# Designing a nanobody against a DUF2087 domain-containing protein

Target, a DUF2087 domain-containing protein from Reticulibacter mediterranei: MYMEDPDVERTREIYAAREPEIERYLDMRGRVNSWPLRKRESRDIILGYLVSAFEEGRSYTEKEVNELLDRYIVFNDPATVRRVLCDYAYLKRTRDGSRYWRER

Starting nanobody binder, numbered sequentially along the chain: QVQLQESGGGLVQAGGSLRLSCKASGITANGVVMTWYRQAPGKERELVALITHLDITKTVDSVKGRFTISRDNVQNTVYLEMNNLKPEDTAVYYCNAFIIATEEDYWGQGTQVTVSS

Backbone model:
Amino acid sequence: MYMEDPDVERTREIYAAREPEIERYLDMRGRVNSWPLRKRESRDIILGYLVSAFEEGRSYTEKEVNELLDRYIVFNDPATVRRVLCDYAYLKRTRDGSRYWRER
Amino acid sequence: QVQLQESGGGLVQAGGSLRLSCKASGITANGVVMTWYRQAPGKERELVALITHLDITKTVDSVKGRFTISRDNVQNTVYLEMNNLKPEDTAVYYCNAFIIATEEDYWGQGTQVTVSS
Repeated sequence: MYMEDPDVERTREIYAAREPEIERYLDMRGRVNSWPLRKRESRDIILGYLVSAFEEGRSYTEKEVNELLDRYIVFNDPATVRRVLCDYAYLKRTRDGSRYWRER
Repeated sequence: QVQLQESGGGLVQAGGSLRLSCKASGITANGVVMTWYRQAPGKERELVALITHLDITKTVDSVKGRFTISRDNVQNTVYLEMNNLKPEDTAVYYCNAFIIATEEDYWGQGTQVTVSS
């Protein structure tokens, strides 16, 4: 029995319609399985995909961010992904880390 | 040295078929995504279809059901089978190899496909 996540599949379909090169980095379930961030092109594609899972105008706690990201990655390290999304200004956060929101 | 050689382009009437080939040499990495792109005059290059090293294939909506990508690992060749061709498919078609570990793209020289109405 397959355990599928329809939100992940929907995110993949919507994003890939604009940026089909995302498919280079995803497994069959739409999760990021390759993390090549050295070049801007790969980075922009991957981080854009991950942030598109977030609702614009919604505020998230750190736990909610990690739980959401964990659905979209295979390597089980959502905290590192969250930090990278903030470093490249895809997510913003309060100074105390109590709230996160989508910047792009 | 990675080299890609496209072949199989040409002139065809609308409704016709072509099969493009991309012969690859010099690739020693395991994680390689092979992609067909196309570029019409005055247009940006666009992705058409890709195949991963795990044989996962994707095609863009504009060619879905008409174009099929496949690979022959014995011959180190990737194919694009193009059926029910339309004038809007007219473009130079390029083969690309993307090496995941190094984030390097390699390109062939391209092959012209012209679909007359």

Every structure here, and every gain or loss in binding, is computed rather than measured.

## Step 1

Does binding survive the binder replacements V33I and F98T intact? No, it is predicted to weaken greatly. V33 in CDR1 rests against the target's R24, and F98 in CDR3 against its R24 and Y25. Isoleucine adds bulk while threonine removes an aromatic ring, and either could spoil the fit. The variant finds no reliable pose, so the starting design remains the running best.

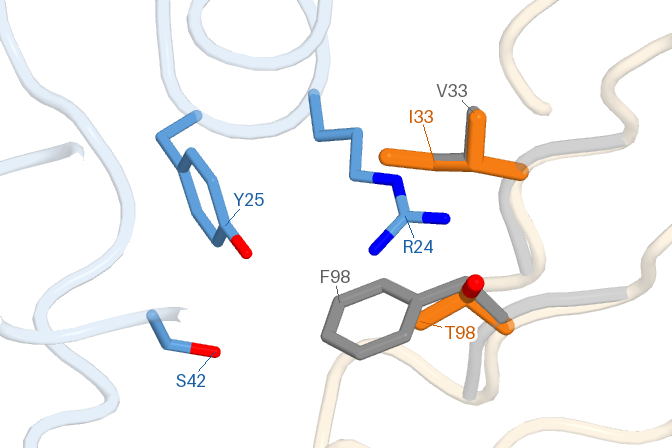
F98T and V33I overlaid on the earlier pose near target R24, Y25 and S42, with old side chains gray, new ones orange and target residues blue. Throughout, dashed lines are the polar contacts of just the one model drawn; only those that persist from model to model count as bonds in the text.

## Step 2

What would you expect from E103A, in CDR3? Expect much weaker binding, with no dependable pose. The binder's E103 lies along the target's P36, R38 and K39, hydrogen bonding to the backbone of L37, R38 and K39 and to S42. Alanine lacks both the reach and the carboxylate, which probably costs the binder an anchor.

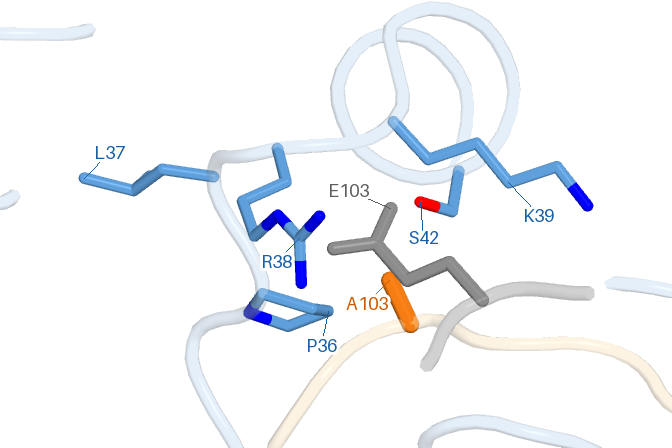
E103A beside target residues P36 to K39 and S42.

## Step 3

Is E103K worth pursuing? No, predicted binding is far worse, and the binder's placement becomes uncertain. Lysine is long, but it cannot accept hydrogen bonds as glutamate does, and its positive charge is likely unwelcome near the target's R38 and K39.

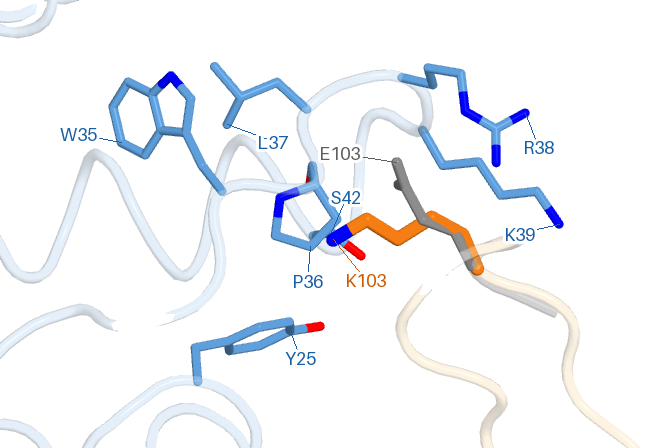
E103K overlaid on the earlier pose near target P36 to K39 and S42.

## Step 4

Does binding withstand F98Y with E103D? No, modelled binding falls sharply, and no convincing complex forms. Tyrosine adds a hydroxyl to the ring that meets the target's R24 and Y25, while aspartate shortens the acid that reaches its R38 and K39. Both changes look mild, and this pairing cannot separate their effects.

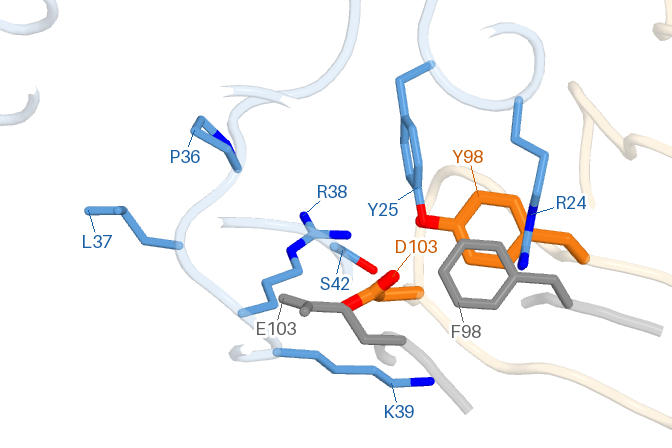
E103D and F98Y near target R24, Y25, P36 to K39 and S42.

## Step 5

What should happen with L50R and F98M? Expect far weaker binding. L50 in CDR2 sits against the target's E23. Arginine might pair with that acid, but it would also bring positive charge near the target's R24, while methionine gives up the binder's ring at 98. Without a trustworthy pose, the cause stays open.

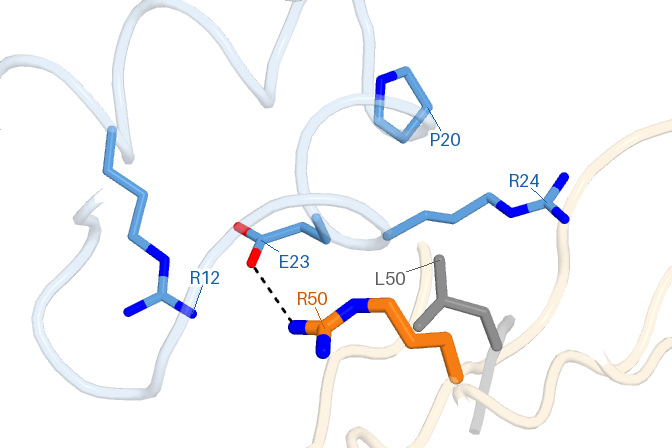
L50R near target R12, P20, E23 and R24.

## Step 6

Is V33N with N96E worth pursuing? No, it is predicted to bind worse, though it keeps a pose. The binder's N33 still lies against the target's R24, and E96 in CDR3 turns a hydrogen bond to that arginine into a salt bridge. Binder T52 and L54 gain contact with target E23 and D27, respectively, and binder K58 no longer sits near the like-charged target R12.

However, the binder's D105 loses its own salt bridge to R24. The new acid may merely displace the old one, or the polar N33 may suit its site less well than valine.

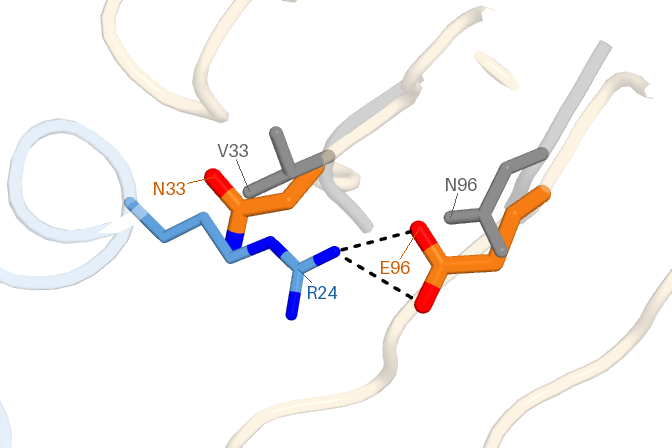
V33N and N96E around target R24.

## Step 7

Does binding hold up under N96R and T102I? No, the prediction is much weaker, with no settled pose. Arginine at 96 swaps a hydrogen bond partner of the target's R24 for a like charge, a plausible source of repulsion. T102 in CDR3 bonds to the target's R38 through its own backbone, which isoleucine retains, though a bulkier side chain could shift the loop.

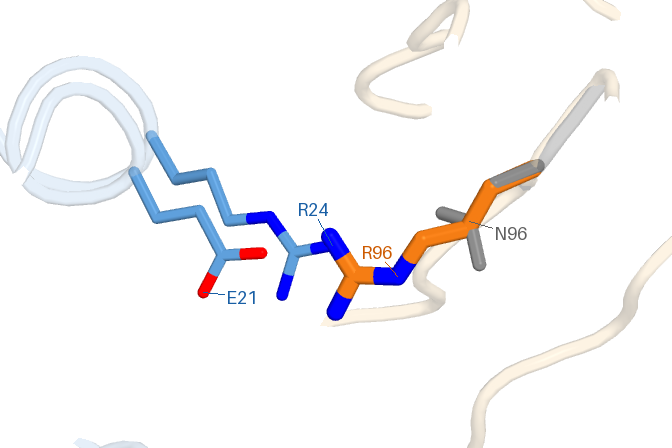
N96R overlaid on the earlier pose near target E21 and R24.

## Step 8

What would you expect from K58A with D105E? Expect a large loss of binding, and no reliable pose. Alanine at 58 in CDR2 removes a positive charge near the target's R12, but also the side chain lying against its E23. Glutamate at 105 in CDR3 lengthens the acid paired with the target's R24. Lost packing or a misplaced charge could each be responsible.

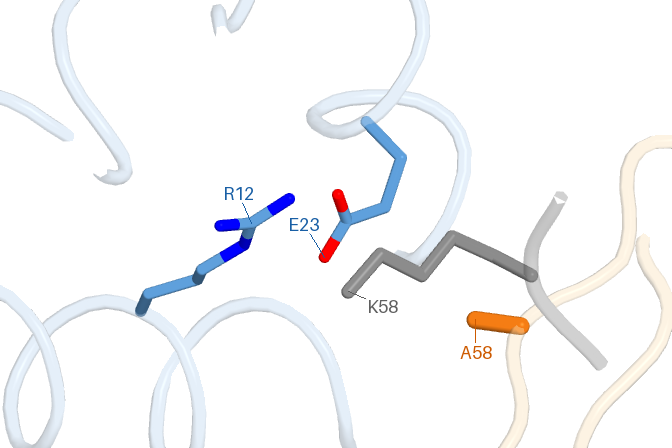
K58A near target R12 and E23.

## Step 9

Does F98M alone merit pursuing? No, computed binding is far worse, and the pose is uncertain. Methionine is hydrophobic but flexible, so the flat ring of phenylalanine probably matters against the target's R24 and Y25. This replacement could account for step 5 by itself.

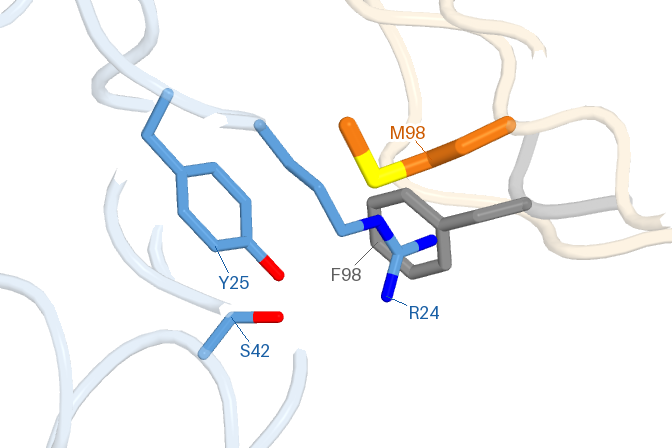
F98M near target R24, Y25 and S42.

## Step 10

Does binding survive H53N, in CDR2? Yes, and it is predicted to improve. Neither histidine nor asparagine touches the target consistently here, so contacts do not explain the gain. H53N is carried forward as the running best.

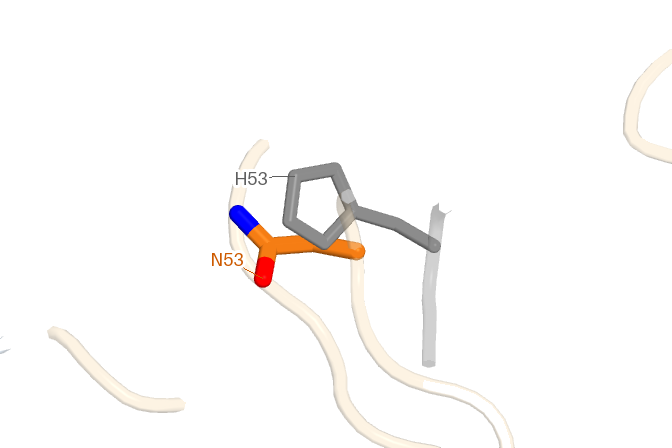
H53N, with no target residue near enough to be drawn.

## Step 11

What should E103D do on its own to the running best? Expect much weaker binding, with no clear placement on the target. The binder's E103 hydrogen bonds to the target's S42 and the backbone of R38 and K39. Aspartate keeps the charge but is one carbon shorter, which suggests that reach matters too.

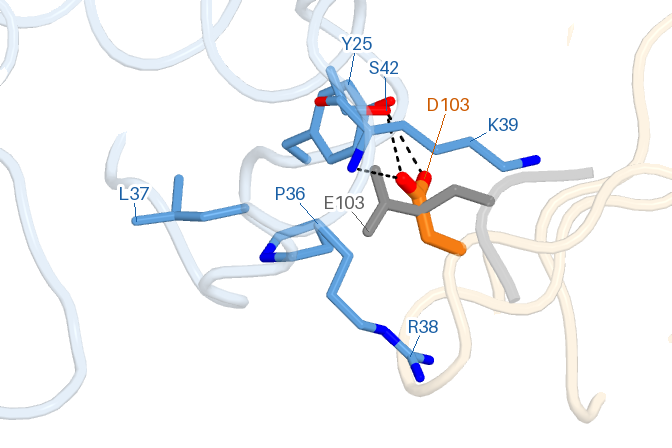
E103D near target Y25, P36 to K39 and S42.

## Step 12

Is L54A with F98Y worth pursuing? No, it is predicted to bind far worse, without a dependable pose. L54 in CDR2 only grazes the target's N33, whereas F98 sits against its R24 and Y25. That makes the added hydroxyl the likelier suspect, although F98Y is never tried alone.

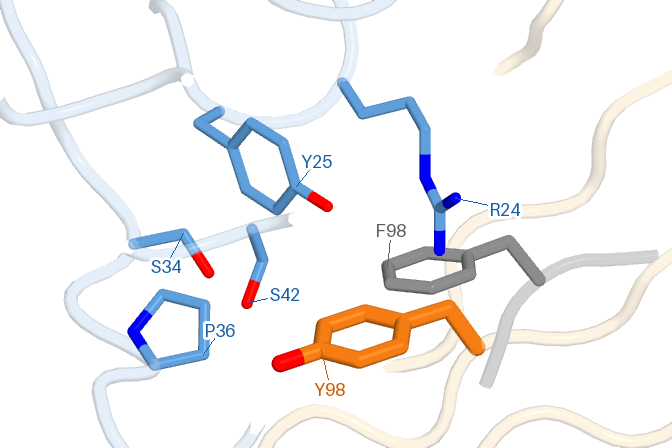
F98Y near target R24, Y25, S34, P36 and S42.

## Step 13

Does binding come through N96Y and E103Q intact? No, modelled binding drops steeply, and the pose is unresolved. The binder's N96 now just brushes the target's R24, and tyrosine could crowd that spot. Glutamine keeps glutamate's length but loses the negative charge beside the target's R38 and K39. Either may contribute.

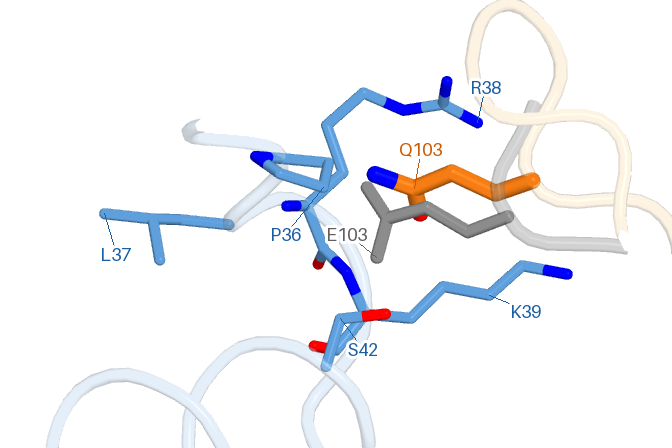
E103Q overlaid on the earlier pose near target P36 to K39 and S42.

## Step 14

What would you expect from L50S? Expect far weaker binding, with no convincing complex. Leucine rests against the target's E23, and small, polar serine probably leaves a gap. Even a charged target residue has a carbon stem that can favor a hydrophobic neighbor.

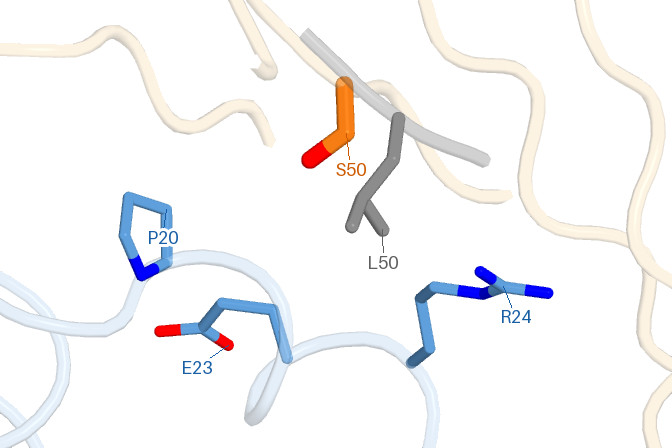
L50S near target P20, E23 and R24.

## Step 15

Is V32P with T52S worth pursuing? Yes, it is predicted to bind better. Position 32 in CDR1 has no persistent target contact before or after, and position 52 in CDR2 still only skims the target's E23. The new contacts appear elsewhere: binder L50 with target R24, binder L54 with target D27, and binder I100 with target S34.

A stiffer proline and a smaller serine may let the loops settle closer, but neither can take the credit alone. Both join H53N in the running best.

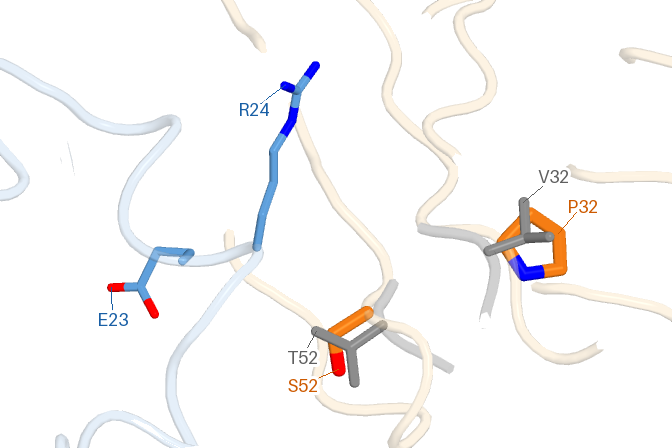
T52S and V32P, shown with target E23 and R24.

## Step 16

Does binding survive V33L and L50N? No, it is predicted to weaken greatly, leaving no reliable pose. Leucine enlarges the binder's side chain against the target's R24, while asparagine makes the one against E23 and R24 polar. The result fits the loss with L50S, though crowding at 33 may also contribute.

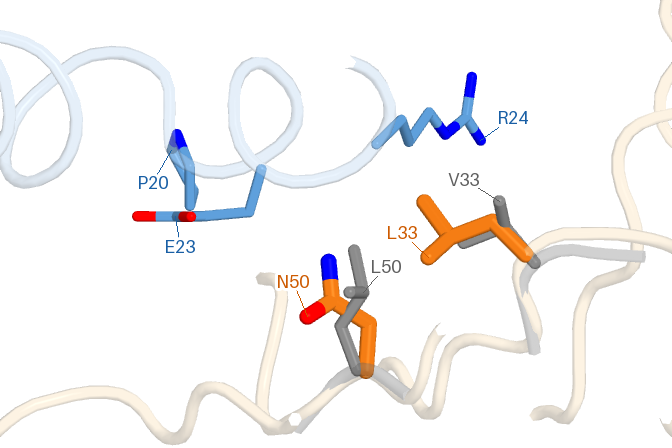
V33L and L50N overlaid on the earlier pose near target P20, E23 and R24.

## What this target wants

The best design overall comes from step 15 and carries V32P, T52S and H53N. It is predicted to bind far better than the start, with moderate confidence in the interface.

Final binder: QVQLQESGGGLVQAGGSLRLSCKASGITANGPVMTWYRQAPGKERELVALISNLDITKTVDSVKGRFTISRDNVQNTVYLEMNNLKPEDTAVYYCNAFIIATEEDYWGQGTQVTVSS

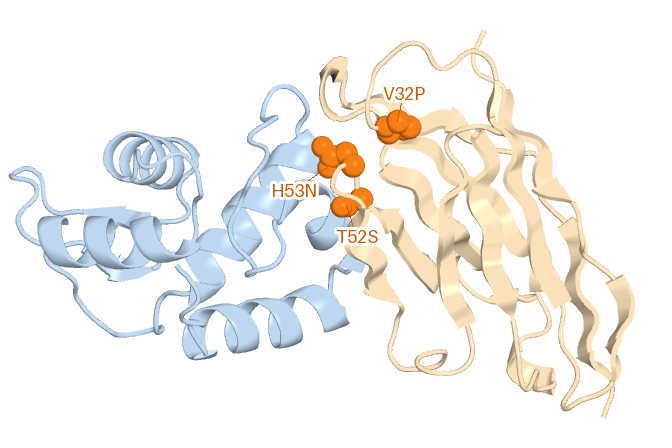
The final complex, with the target pale blue, the binder pale orange and side chains that differ from the start as orange spheres.

The predictions favor glutamate at binder position 103, with the length and charge to hydrogen bond to the target's R38, K39 and S42. In the final design it also forms a salt bridge with R38. Around the target's R24, they favor phenylalanine at 98 and leucine at 50, each supported by a single replacement. Valine at 33 and aspartate at 105 also engage R24 and look worth keeping, though they are only changed in pairs.

The binder's framework residues Y37 and L47 meet the target's E21 and P20, binder L54 and I56 cover target D27 and M28, and binder I100 lies against target S34 and P36.

The models argue against shortening or reversing the acid at 103, removing the ring at 98, or putting a small polar residue at 50. The predicted gains come from CDR1 and CDR2 positions that hardly touch the target, with the main contact residues left in place.